# A minibinder against bacterial adenosylcobinamide kinase

Target, adenosylcobinamide kinase: MGKIVFVIGGARSGKSKFAMELAKKEAKEVVYIATTLAQDEEMKLRIKKHIKSRPKDWKTIEEPLDLPRAIRNIKGKGKVVLIDCITLYISNVLLKGYSEKKKPREINRLNDWILEEAGKMVSAINASPHIFIIVSNEVGMSIVPENRLARLFRDIHGETNQIISRNAESVYMVVAGIPTKIK

Starting binder: SMTREEKFVEVMKLVVAFLNNPDDKEGVDKRLKELKKFPKSLQNEAFSLFGFSDMDDFVKDIEYIRENR

Modelled complex:
């Protein structure tokens, strides 16, 4: 059955470095899921260059918008899969569906749909034979956002982190380059 | 003219674009110039969603990534 190792931390915490080192220790060949979304043609070319900088033994899957499908399509026996990061994935999905002109009911449906997709992601992982190392931000205390999009992002991102952590076999918080196992 | 909410959507897109490709110095510099055209309150709100306190904090992370590659 699939397993989740969840890695969270703030900006410049070293969370991505720790997750990458953990993946390298688990397997020579890691499947990397890139959640990068190109915003324009110039950015598409630059993202392509970035993907090429990964270790040659690693396979890269580009999926900015549909993680449940990407996970279901990973073939083979017990692979190590690195997803970096959930924060960016939520940003991509939310920005694609959001309009400032949407009515509150439409916003609620968008919120519910994104959280349902997070649940489907966990279900796809559980049905797979692979080990998933998933990276996300842990955002500390902050002021209440004034903009609706900001509040929506904060709520969805926080709830998605809770969904993943509840279903994770282990959870690490990385602070100042130091990982601490908190589950 | 753009409403505050419309402006925030654009600010958010610029910040997310950096997070998608922090290695691209030219693209980052262009996005920073565009981002500075918006009110600082909107910039700081978007930065806070990703754990940055302000523009200076955000720029330090860009420089750190470039220097430690």

All structures here are computed models, and the binding outcomes drawn from them are predictions rather than measurements.

## Helices 1 and 3 and the loop after helix 3

The first candidate carries F8L, in binder helix 1, and the predicted outcome for target engagement is a large loss. Phe8 rests against the target's Asn147, Leu149 and Ala150, a patch that its broad ring may cover better than leucine can. The mutant cannot be placed reliably on the target, so its contacts are unknown. The starting design remains the current lead.

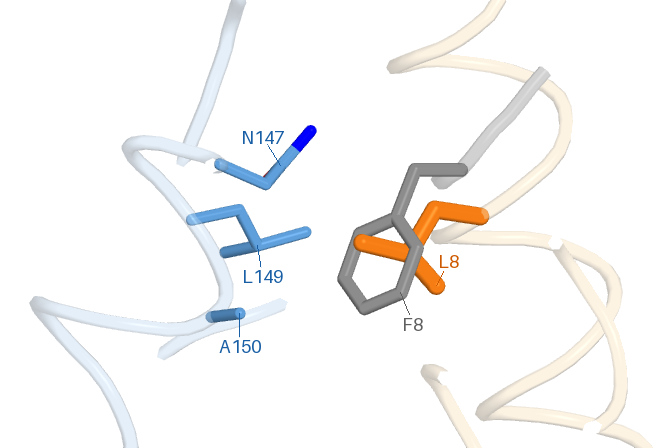
F8L beside target Asn147, Leu149 and Ala150, with the old side chain gray, the new one orange and target residues blue. Here and below, any dashes link polar atoms that lie close in one sampled model; the discussion ignores those that don't recur across predictions.

After E45V and L49M, both in helix 3, modelled binding deteriorates sharply. Binder Glu45 lies along target Pro145, Glu146, Asn147 and Ala150, hydrogen bonding to the backbone of Glu146 and Asn147 and to the Asn147 side chain. Valine's side chain cannot make these bonds and only grazes the site. Binder Met49 retains leucine's contacts with target Ala150 and Phe153 and adds Met141. The lost hydrogen bonds are a likely cause, but the mutations are not tested separately. Neither is kept.

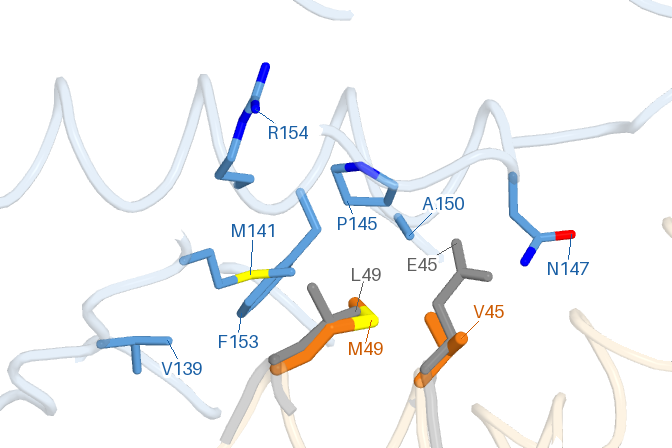
E45V and L49M near target Met141, Pro145, Asn147, Ala150 and Phe153.

With F52L, in the loop after helix 3, the binder is predicted to hold the target more tightly than the current lead does. Both side chains sit against target Ala11. Elsewhere, binder Asp61 trades simple packing against target Arg12 for a salt bridge, and binder Met12 loses touch with target Phe153. The smaller leucine may let helix 4 settle into a better charge pairing. F52L is carried forward.

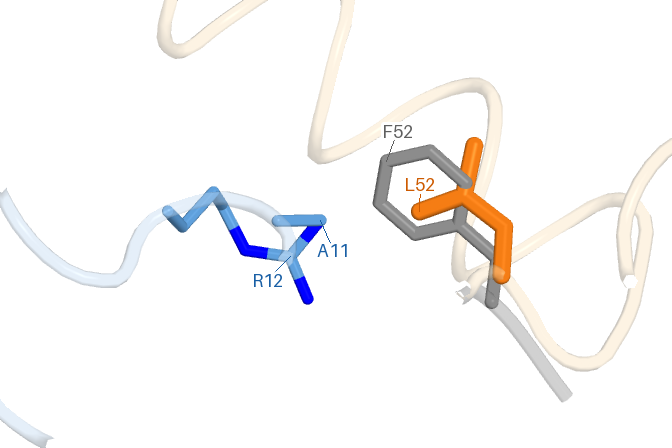
F52L with target Ala11 and Arg12.

The next candidate puts F8L on this new background, and the computed outcome is strongly negative for binding. Leu8 reaches target Asn147 and Leu149 but loses Ala150. The binder's Arg4 gives up its salt bridge to target Glu146, and its Glu5 lets go of target Asn147 and Arg148. New contacts farther away, such as binder Val16 with target Leu88, apparently cannot compensate. The ring seems to seat this end of helix 1, and Phe8 stays.

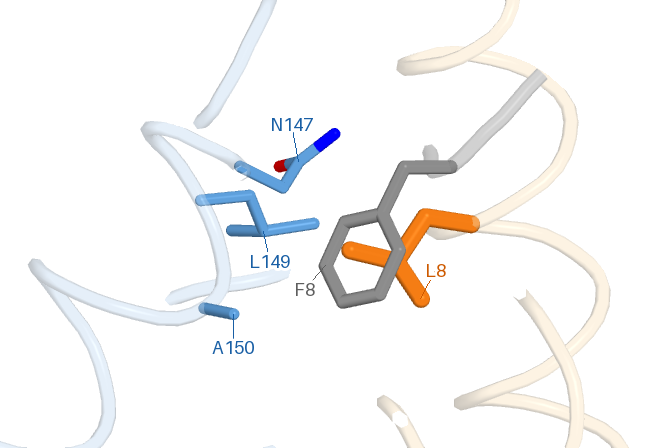
F8L with target Asn147, Leu149 and Ala150.

M12F in helix 1, together with I65L in helix 4, seems to help predicted binding. In the current lead, Met12 contacts only target Leu149, whereas Phe12 also reaches target Leu95 and Phe153. Neither isoleucine nor leucine at binder position 65 makes lasting contact with the target. Better filling of a hydrophobic patch is a plausible explanation, although the gain belongs to the pair. Both mutations join the current lead.

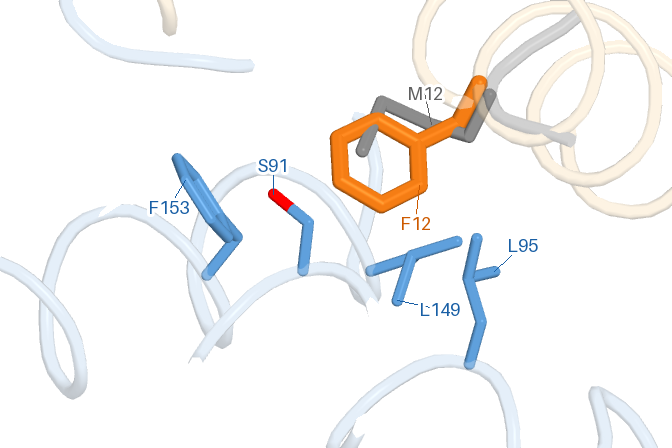
M12F among target Ser91, Leu95, Leu149 and Phe153.

## The end of helix 1 and the C-terminal region

Consider N20K, at the end of helix 1, which tends to leave modelled binding alone. Asn20 touches target Leu37 and Leu88 and hydrogen bonds to Asn92 and the Leu37 backbone. Lysine preserves the Leu88 and Asn92 interactions but loses Leu37, suggesting that this backbone bond is dispensable. The current lead retains Asn20.

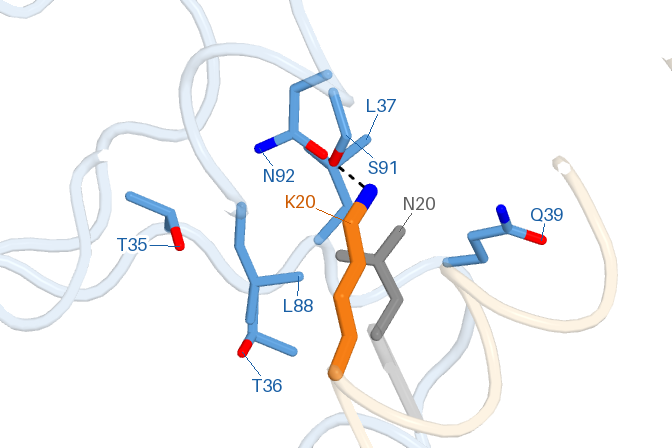
N20K near target Leu37, Leu88 and Asn92.

For D61I in helix 4 with R69H at the C-terminus, the expected result is a loss of engagement. Ile61 lies against target Ala11 and Arg12 but cannot reproduce aspartate's salt bridge to Arg12. His69 still touches target His50, without the backbone hydrogen bond that Arg69 makes to it. Binder Asp57 also loses its backbone bond to target Arg12, while binder Tyr64 gains a bond to the backbone of target Gly14. Trading polar interactions for packing may be the cost, though either mutation could be responsible. Both are dropped.

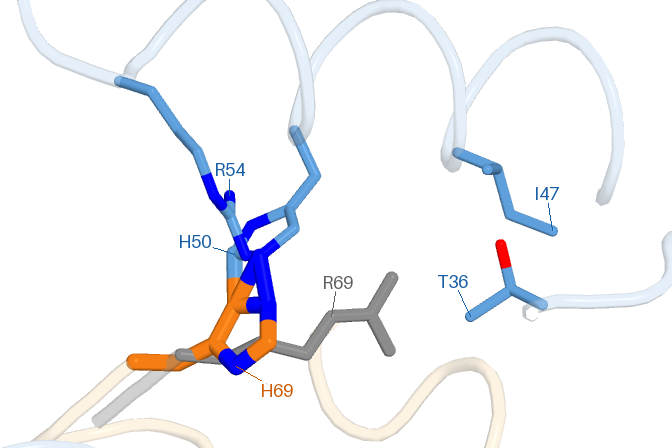
R69H with target Thr36, Ile47, His50 and Arg54.

Predicted binding after N21V, in the loop following helix 1, remains comparable. Asn21 contacts target Met43, and valine extends this to Arg46 and Ile47. Binder Lys13 and Pro22 also gain contacts, but binder Asp23 loses its hydrogen bond to target His50. These changes may offset one another, and the mutation is not kept.

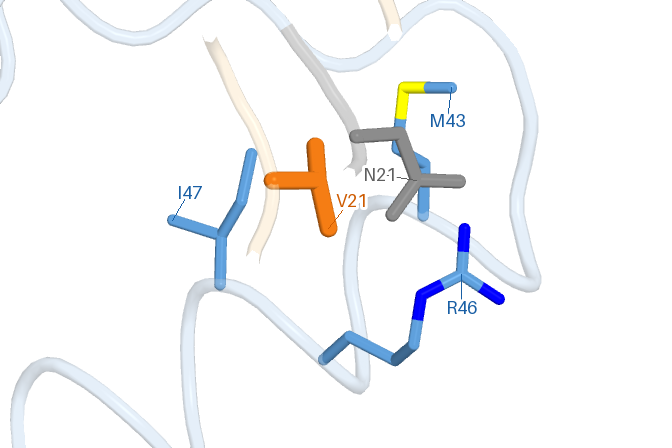
N21V with target Met43, Arg46 and Ile47.

## Loops and flanking positions

After G51L, in the loop beyond helix 3, the modelled binder grips the target more loosely than the current lead does. Gly51 only brushes target Val139, whereas leucine presses against Glu138. A nonpolar group is a poor partner for that acidic residue, and the loop may also depend on glycine's backbone freedom. Gly51 stays.

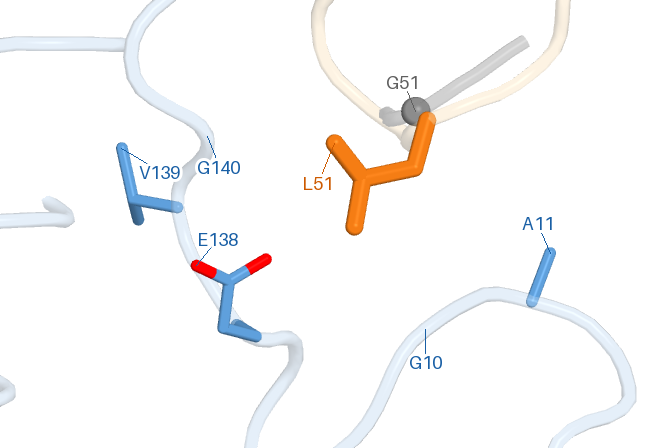
G51L near target Ala11, Glu138 and Val139.

Compared with the current lead, F18V in helix 1 is computed to be positive for binding. Neither side chain touches the target consistently, so direct contacts do not explain the gain. Binder Asp24 now meets target Met43, and binder Asp23 loses its bond to target His50, which may reflect a shift in the adjoining loop. F18V is carried forward.

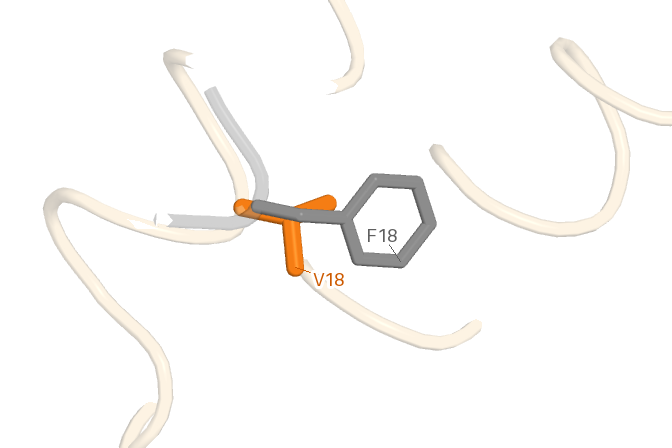
F18V, with no target residue near enough to be drawn.

N68Y, near the C-terminus, seems not to matter for predicted binding. Asn68 has no persistent partner on the target, and the larger tyrosine merely skims target Ser16 and Ser53, probably burying too little surface to count. The current lead is unchanged.

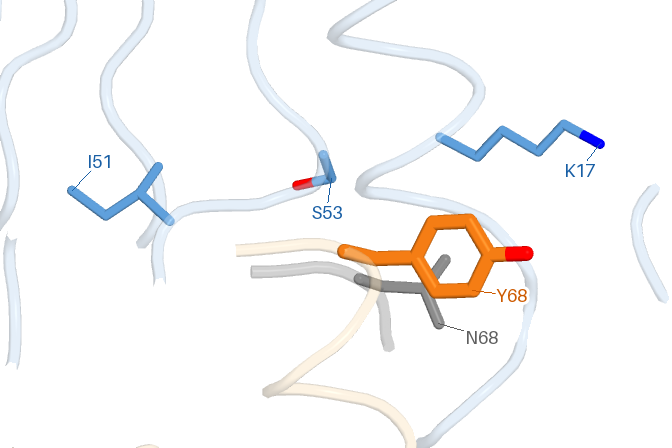
N68Y with target Lys17, Ile51 and Ser53.

Now take the loop mutation N21L, which tends to leave computed binding where it is. In the current lead, Asn21 makes only glancing contact with target Leu37 and Gln39, while leucine settles against Arg46, Ile47 and His50. Target Met43 gains binder Ala17 and Asn20 as partners but loses Asp24. As with valine, extra hydrophobic contact here appears to buy little, and Asn21 stays.

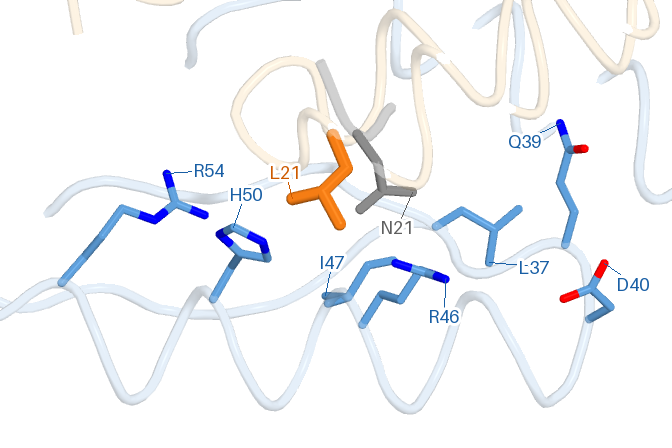
N21L near target Leu37, Gln39, Arg46, Ile47 and His50.

## Helix 3 and its neighbours

The predicted effect of G51M in the loop with D57Q in helix 4 is a loss of engagement. Gly51 scarcely meets target Ala11 and Val139, whereas methionine leans on Gly10 and Glu138. Binder Gln57 still hydrogen bonds to target Arg12 but lacks aspartate's charge, and the salt bridges from binder positions 57 and 61 both disappear. Loop strain and lost charge pairing could each contribute. Neither mutation is kept.

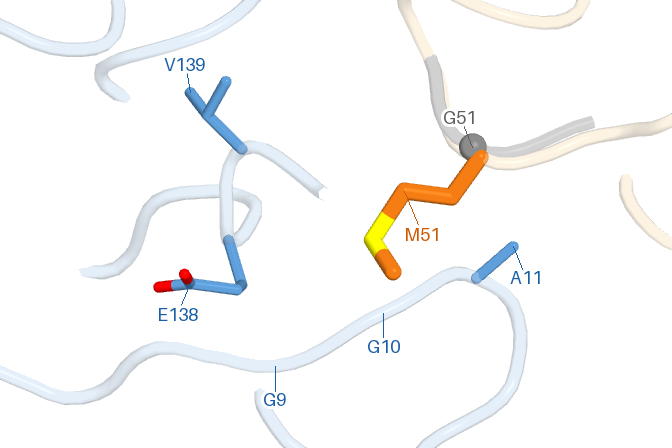
G51M near target Gly10, Ala11, Glu138 and Val139.

Modelled binding after L42P, in helix 3, stays comparable. Leu42 lightly brushes target Asn147, and proline makes no sustained contact. Proline often disrupts helices, but it appears tolerated at this position, which contributes little to the interface. The current lead keeps Leu42.

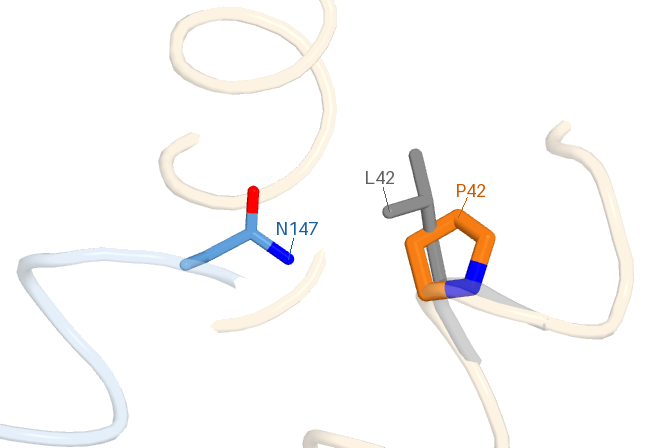
L42P with target Asn147.

With F12Y in helix 1 and G51A in the loop, the binder is expected to hold on more loosely than the current lead. Tyr12 keeps phenylalanine's contacts with target Ser91, Leu95, Leu149 and Phe153 and adds a hydrogen bond to the Ser91 backbone. Ala51, like glycine, hardly reaches the target. Binder Phe50 gains contact with target Ser91, while binder Val9 loses target Leu149. Burying a hydroxyl may cost more than its bond returns, or the loop may again miss its glycine. Both mutations are dropped.

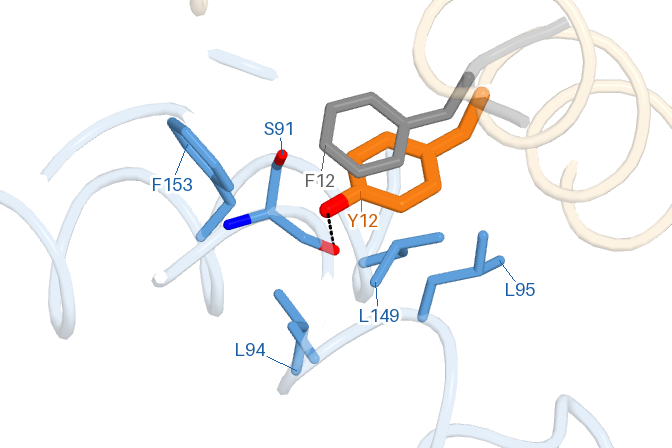
F12Y among target Ser91, Leu95, Leu149 and Phe153.

## The interface as a whole

The best design overall carries M12F, F18V, F52L and I65L, and its predicted binding is far better than that of the start, with a confidently modelled interface.

Final sequence: SMTREEKFVEVFKLVVAVLNNPDDKEGVDKRLKELKKFPKSLQNEAFSLFGLSDMDDFVKDIEYLRENR

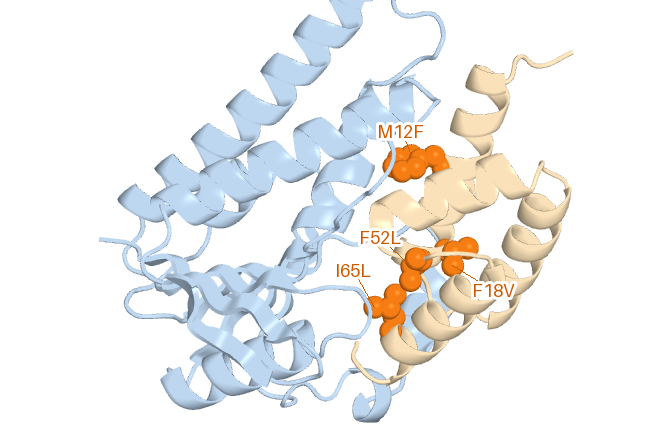
The final complex, with the target pale blue, the binder pale orange and side chains that differ from the start as orange spheres.

The predictions favor a hydrophobic binder face against the target's Leu95, Leu149, Ala150 and Phe153. The clearest requirement is binder Phe8, where leucine is a poor substitute. Binder Phe12, Val9, Val16, Leu49 and Phe50 complete this face, although the support for Phe12 comes from paired mutations.

Around that face, the models favor polar partners: binder Glu45 to hydrogen bond with the target's Glu146–Asn147 loop, and binder Asp57 and Asp61 to pair with target Arg12. This evidence also comes from pairs. They prefer leucine to phenylalanine at binder position 52, and valine to phenylalanine at position 18.

The predictions argue against neutralizing those acidic binder residues or replacing Gly51, and they offer no reward for added hydrophobic bulk at binder positions 21 and 68.